# Nanobody changes at the interface with a MerR family regulator

The target was a MerR family transcriptional regulator from Bacillales.

Target sequence: MYTVKEVAKKLELSEHAVRYYTDMELIPGVVRDSNNARLFNEESLNWLVGVKILKQCGMSLEDIKTYIDLCLEGDSTIQERYEIIRRQKERALLQLQEAKHRADYMEAKADYYLSIIKGDIVDGSNPAKWALENPAVPDFGLAAAAAKTQQR

Starting nanobody, numbered sequentially along the chain: QVQLQESGGGLVQAGGSLTLSCAVSGLDLDKYVIGWFRQAPGKEREFVAAIIWSIGSTYYTDSVKGRFTISRDNAKNTVFLQMNSLKPEDTAVYYCAAADKSNPDPDMNFPSFDYWGQGTQVTVSS

A model of the two together, with the target as the first chain:
């Protein structure tokens, strides 16, 4: 049996997180000793690892609890559990797409500055200089980011 | 419409006590965590204490454990922060805040709270 402190260290969670997940009734099989302290066995540790991973994937605690309750009902709920996971997959893929767009934009902007540093081009993207040089705003990363997203 | 209204702040000598209150309206409190945060001049807003309204479970930052107690009055939709053994380091604006208890941050981090009061000043003189 493990204490909250031992579980937190083992799973790289805060003690607040371990207590909060058990207070939200997310962890099957957590018991209390005679001092009302939470005790965890190997099975409850495995559930807590699952909760940590699903939370890191962006699931709400309400959806995680629903999913765990369905797991505990057994094989009759496999289709419902699939639907929950499928919706989370779609959300994660959208977030990946958005992150990819941001990364591609910053990559292009960094490459633009490297070209300025090397002396290959002059800086046309500094708003402090636009009134003196050129009011047009460079679009040096947007098309490349869009093309890469469409290929994947 | 959601309102969180803090009261009870003021000036107190080191070693003294204050009780802060937060009256909450416009929320189904059984779905919420209600917390206290504080912000000293030039510092980031930090977690102090929280309570899960429906079950009464409480959480405290380490620096206030044993000195501060969070509680609730179900009939008045009010959360209290009893602050004892106050230190000059406790000087800050104290904010009441609310988060849906299904929110993703179990460490009670500032960005995960959706509703905020206007704050009440607590000043602890040495």
């Amino acid at each position: 049996m493990y204490t909250v402190k031992e579980v937190a260290k083992k799973l790289e969670l805060s003690e607040h997180a371990v207590r909060y997940y058990t207070d939200m009734e997310l962890i099957p099989g957590v018991v209390r000793d005679s001092n009302n302290a939470r005790l965890f066995n190997e099975e409850s540790l495995n559930w807590l690892v699952g909760v940590k991973i699903l939370k890191q994937c962006g699931m709400s605690l309400e959806d995680i609890k629903t999913y765990i309750d369905l797991c505990l009902e057994g094989d009759s709920t496999i289709q419902e559990r699939y639907e929950i996971i499928r919706r989370q997959k779609e959300r994660a893929l959208l977030q990946l797409q958005e992150a990819k767009h941001r990364a591609d934009y910053m990559e292009a902007k960094a490459d633009y500055y490297l070209s300025i540093i090397k002396g290959d081009i002059v800086d046309g993207s500094n708003p402090a200089k636009w009134a003196l040089e050129n009011p047009a705003v460079p679009d040096f990363g947007l098309a490349a980011a869009a093309a890469k997203t469409q290929q994947r | 419409q959601v309102q969180l209204q803090e009261s009870g702040g003021g000036l107190v000598q080191a070693g003294g006590s204050l009780t802060l209150s937060c009256a909450v309206s416009g929320l189904d409190l059984d779905k919420y965590v209600i917390g206290w945060f504080r912000q000293a001049p030039g510092k980031e807003r930090e977690f102090v204490a929280a309570i899960i309204w429906s079950i009464g479970s409480t959480y405290y930052t380490d620096s206030v454990k044993g000195r501060f107690t969070i509680s609730r009055d179900n009939a008045k939709n009010t959360v209290f922060l009893q602050m004892n053994s106050l230190k000059p380091e406790d000087t800050a604006v104290y904010y009441c805040a609310a988060a849906d208890k299904s929110n993703p941050d179990p460490d009670m981090n500032f960005p995960s709270f959706d509703y905020w009061g206007q704050g009440t000043q607590v000043t602890v003189s040495s």

All structures and binding effects described here were computed, not measured.

## The CDR3 loop

The first candidate carried p.Pro106Val/p.Asp107Val. In the starting nanobody, the initial reference, Pro106 rested against target Ala17, Tyr20 and Tyr21, while Asp107 hydrogen-bonded to target Ser14. The pair seemed to diminish predicted affinity sharply, and no reliable binding mode emerged. Valine offers neither proline's backbone constraint nor a side-chain hydrogen bond, and either loss could have mattered.

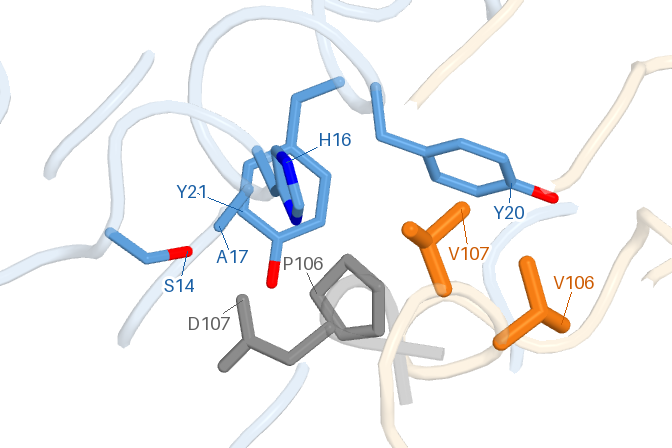
Binder p.Pro106Val/p.Asp107Val overlaid on the reference pose near target Ser14, Ala17, Tyr20 and Tyr21, with old side chains gray, new ones orange and target residues blue. In every panel, a dashed line is a polar contact in that particular model; the text counts only contacts that most of the models share.

Next came p.Ser102Asn/p.Asn103Tyr. Ser102 shared a main-chain hydrogen bond with target Leu61 and touched target Glu62, while Asn103 only grazed target Lys55. This variant was a stronger predicted binder and became the reference. Asn102 kept serine's contacts and added a hydrogen bond to the backbone of target Glu62, and Tyr103 lay against target Ser60. Elsewhere, binder Ile52 reached target Met24, and binder Lys65 no longer sat near the like-charged target Arg19. The longer amide and broad ring plausibly gripped this target loop better, though their contributions were not separated.

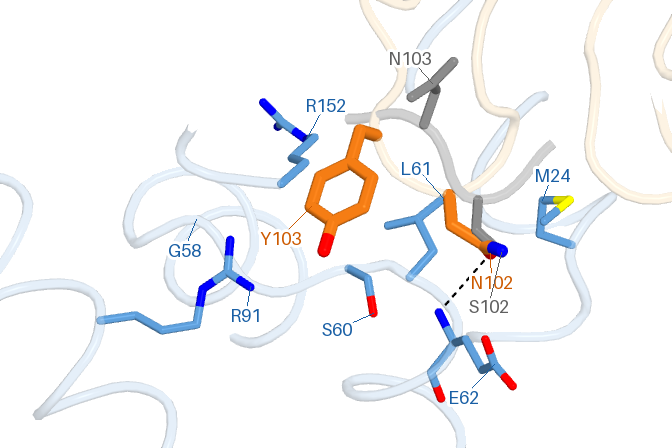
Binder p.Ser102Asn/p.Asn103Tyr beside target Ser60, Leu61 and Glu62.

In p.Tyr103Ile/p.Pro104Arg, the new tyrosine was replaced along with a proline that touched target Tyr20, Lys55 and Leu61 and hydrogen-bonded to that lysine through its backbone. The computed verdict was greatly weakened binding, with no dependable placement. Arginine may have been repelled by target Lys55, or isoleucine may have been a poor substitute for a flat ring.

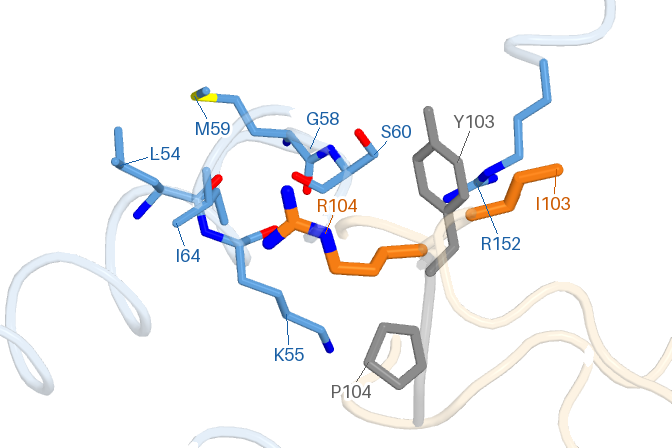
Binder p.Tyr103Ile/p.Pro104Arg overlaid on the reference pose near target Lys55 and Ser60.

The candidate p.Pro104Ile/p.Phe110Pro changed the same proline together with Phe110, which had no lasting target contact. Predicted affinity increased, and this became the reference. Ile104 kept the contact with target Tyr20 and the backbone bond to target Lys55 but let go of target Leu61. Pro110 made no steady contact, while binder Phe47 and Pro106 gained packing against target His16 and Tyr20, respectively. The pair may have helped the loop seat itself, since position 104 itself gained no partners.

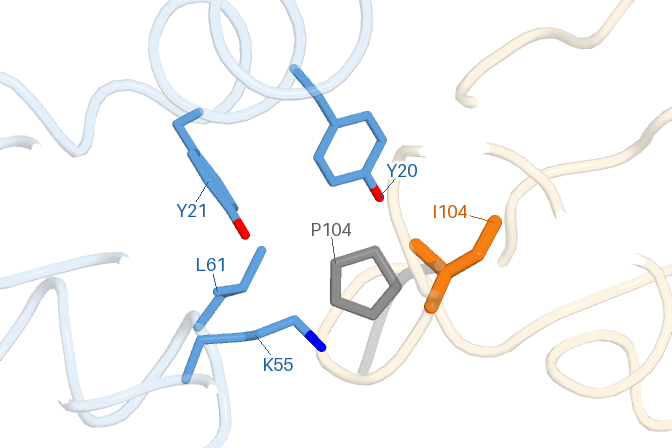
Binder p.Pro104Ile among target Tyr20, Tyr21, Lys55 and Leu61.

The changes p.Lys101Tyr/p.Asn102Lys removed Asn102, with its bonds to target Leu61 and Glu62, and Lys101, which leaned on target Met24 and bonded through its backbone to target Tyr20. They seemed to reduce modelled affinity severely, leaving no credible complex. Although Lys102 might have complemented the target's glutamate, either larger side chain could have displaced backbone bonds that require a close approach.

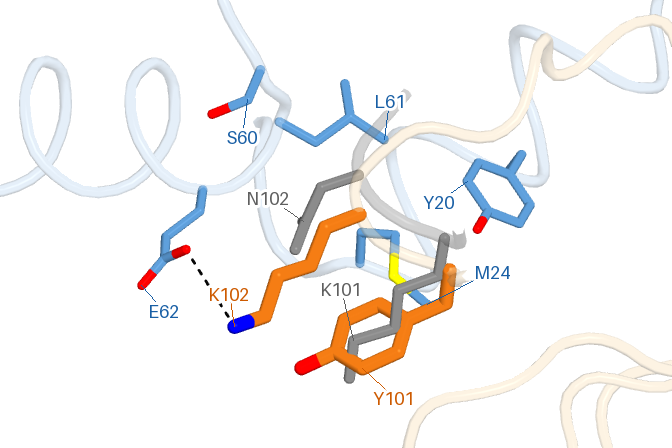
Binder p.Lys101Tyr/p.Asn102Lys near target Tyr20, Met24, Leu61 and Glu62.

## CDR2 and CDR3 around target Tyr20

In p.Ile52Ala/p.Asp105Glu, the original isoleucine covered target Tyr20 and Met24, and the aspartate only brushed target Lys55. Set against the reference, the variant was a far weaker predicted binder, and its position was uncertain. Shrinking isoleucine to alanine probably removed useful nonpolar packing, although Glu105 could have contributed.

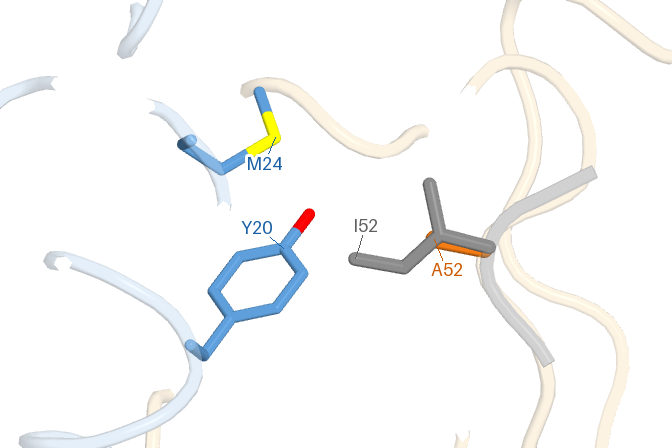
Binder p.Ile52Ala beside target Tyr20 and Met24.

The pair p.Ile55Tyr/p.Asp107Ile altered Ile55, which lay against target Asp23, and the aspartate bonded to target Ser14. Binding was predicted to be much weaker, and the nanobody found no convincing orientation. Isoleucine could not accept the serine's hydrogen bond, and tyrosine may have been too bulky at position 55.

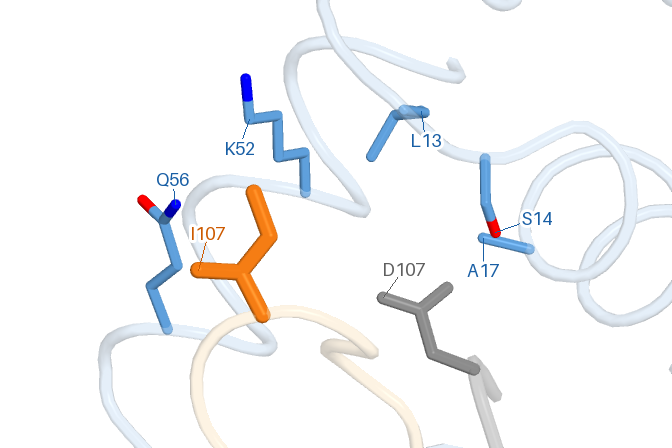
Binder p.Asp107Ile overlaid on the reference pose near target Leu13, Ser14 and Ala17.

With p.Ile52Asp/p.Ile104Leu, two isoleucines that both touched target Tyr20 were exchanged. Computed affinity decreased steeply, and no trustworthy complex formed. Placing a carboxylate against target Tyr20 and Met24 was the likelier cause, as burying a charge is costly, but leucine's different branching was not tested alone.

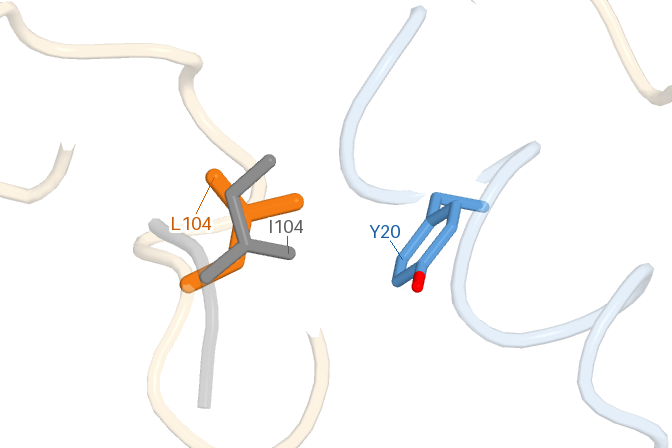
Binder p.Ile104Leu next to target Tyr20.

The candidate p.Pro106Val/p.Asp107Asn revisited the proline on target Ala17, Tyr20 and Tyr21 and the aspartate at target Ser14. It seemed to lower predicted affinity drastically, again without a reliable binding mode. Asparagine can still hydrogen-bond, so the shortfall pointed to Val106, shared with the first candidate, or to a need for negative charge at position 107.

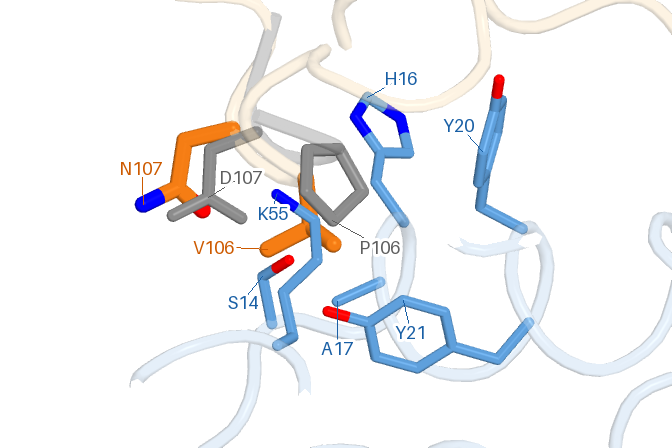
Binder p.Pro106Val/p.Asp107Asn overlaid on the reference pose near target Ser14, Ala17, Tyr20 and Tyr21.

Then p.Lys101Tyr/p.Asn102Val replaced the lysine at target Tyr20 and Met24 and the asparagine at target Leu61 and Glu62. This variant was a much poorer binder in the model and could not be placed with confidence. Tyr101 had now accompanied two very different residues at position 102 with the same result, which made it suspect, though both candidates also lacked the asparagine's amide.

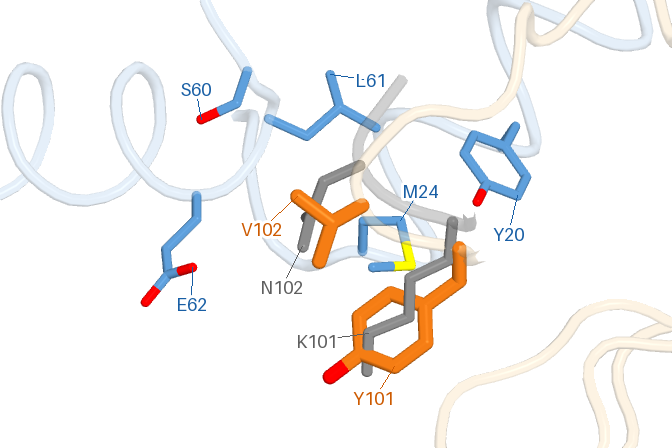
Binder p.Lys101Tyr/p.Asn102Val near target Tyr20, Met24, Leu61 and Glu62.

## CDR3 and CDR1

In p.Ile104Pro/p.Asp114Pro, proline replaced both the isoleucine contacting target Tyr20 and Lys55 and an aspartate with no persistent target contact. The prediction was for greatly weakened binding. Pro104 still touched target Tyr20 but lacked the backbone bond to target Lys55, and binder Val33 lost target Tyr20. Pro114 stayed off the target but may have distorted the base of CDR3.

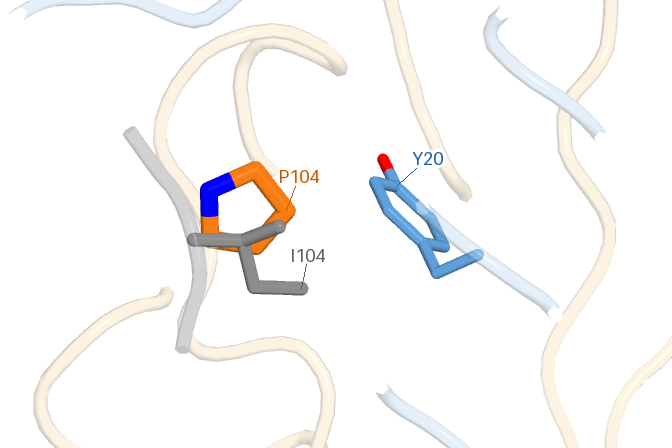
Binder p.Ile104Pro beside target Tyr20.

The candidate p.Asp30Asn/p.Ile104Pro combined the same change at Ile104 with one at Asp30, which made no stable contact. Predicted affinity decreased, plainly but less steeply. Asn30 gained no partner, while Pro104 touched target Tyr20, Lys55 and Leu61 and kept the backbone bond. However, binder Phe47 lost target His16 and binder Pro106 lost target Tyr20, undoing the gains that had arrived with Ile104. This suggested that isoleucine helped by positioning other residues.

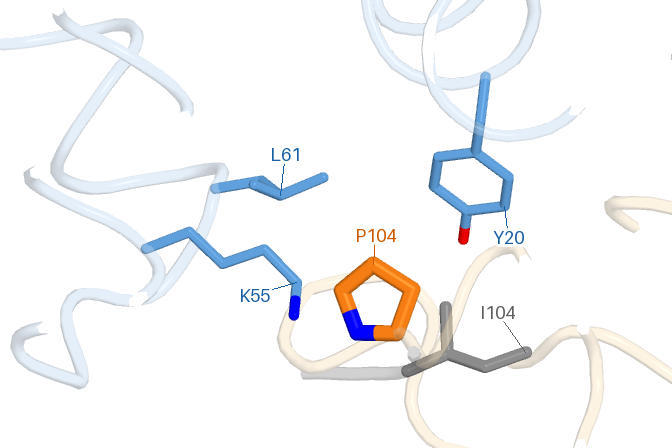
Binder p.Ile104Pro among target Tyr20, Lys55 and Leu61.

Next was p.Tyr103Phe/p.Asp107Glu. In the reference, Tyr103 lay on target Ser60 and bonded through its backbone to target Lys55, and Asp107 bonded to target Ser14. The pair seemed to leave predicted affinity intact, and the reference was retained. Phe103 kept both contacts, suggesting that the hydroxyl was dispensable here. Glu107 bonded to the side chain and backbone of target Ser14, touched target Ala17 and made a backbone bond to target His16, but binder Tyr60 lost its own bond to that histidine. The gains and the loss may have cancelled.

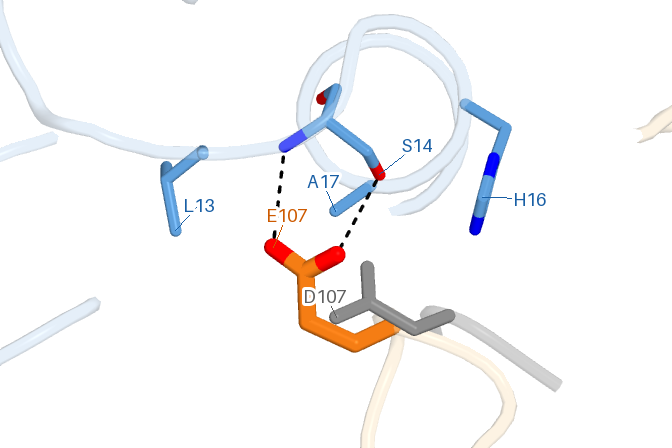
Binder p.Asp107Glu near target Ser14, His16 and Ala17.

In p.Val33Leu/p.Tyr103Phe, the same tyrosine was changed along with Val33, which touched target Tyr20. This variant was a weaker predicted binder than the reference. Leu33 still met target Tyr20, and Phe103 stayed on target Ser60 but lost the backbone bond to target Lys55. Since Phe103 had kept that bond alongside Glu107, the larger leucine may have shifted the fit.

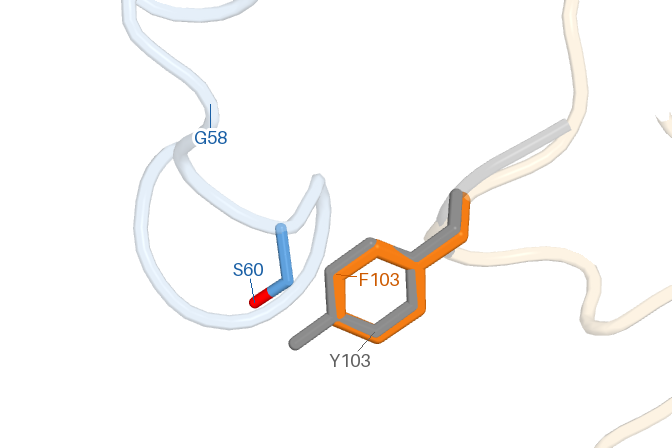
Binder p.Tyr103Phe beside target Gly58 and Ser60.

## CDR2 at target Asp23

The changes p.Ile55Arg/p.Ser57Thr affected two residues resting on target Asp23, with Ser57 also hydrogen-bonded to it. Computed binding was much weaker. Arg55 formed a salt bridge with target Glu25, touched target Met24 and bonded to the backbone of target Asp23. Thr57 kept touching that aspartate but lost the hydrogen bond, while binder Tyr59 lost target Arg19 and binder Tyr60 lost its bond to target His16. The new salt bridge apparently could not compensate for this loosening along CDR2.

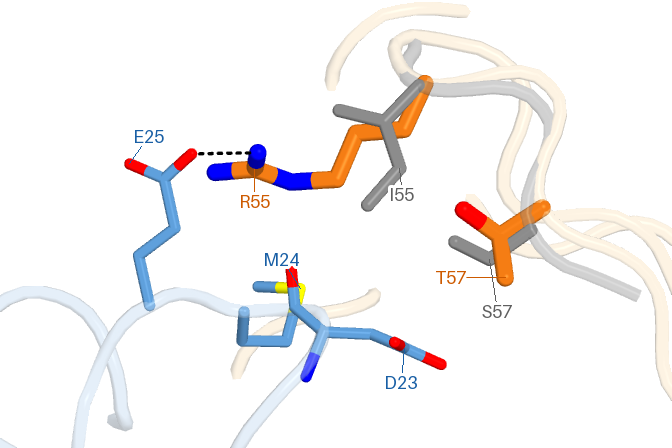
Binder p.Ile55Arg/p.Ser57Thr near target Asp23, Met24 and Glu25.

## The whole interface

The best design carried p.Ser102Asn/p.Asn103Tyr/p.Pro104Ile/p.Phe110Pro. It was predicted to bind far better than the starting nanobody, with moderate confidence in the modelled interface.

Its sequence was: QVQLQESGGGLVQAGGSLTLSCAVSGLDLDKYVIGWFRQAPGKEREFVAAIIWSIGSTYYTDSVKGRFTISRDNAKNTVFLQMNSLKPEDTAVYYCAAADKNYIDPDMNPPSFDYWGQGTQVTVSS

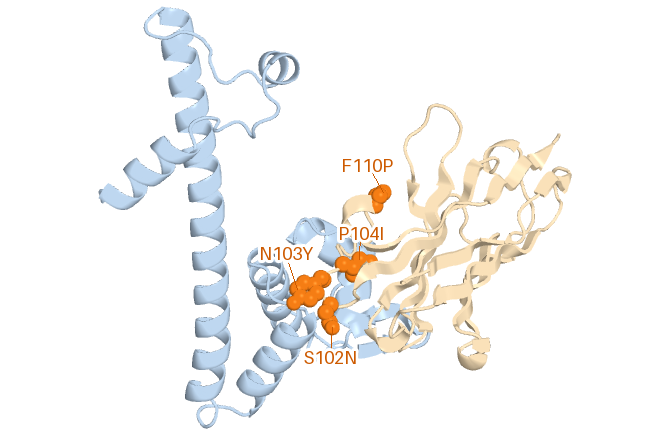
The final complex, with the target pale blue, the binder pale orange and the side chains that differ from the start as orange spheres.

The predictions favored surrounding target Tyr20 with nonpolar or aromatic binder side chains: Val33, Ile52, Tyr59, Ile104, Pro106 and Met108. Around this core, they favored hydrogen bonds from binder Ser57 and Tyr59 to target Asp23, an acidic residue at binder position 107 for target Ser14, and Asn102 followed by an aromatic ring against the target's Ser60 to Glu62 stretch. The backbones of binder residues 101 to 104 anchored CDR3 to target Tyr20, Lys55 and Leu61, while binder Phe47 and Tyr60 held target His16.

The predictions disfavored candidates with a small or charged residue at binder position 52, more bulk at 33, 55 or 101, arginine at 104, valine at 106, an uncharged residue at 107 or proline at 114. Because changes always came in pairs, these individual preferences remained inferences. New contacts were not enough by themselves, and they seemed to help only when the surrounding hydrogen bonds survived.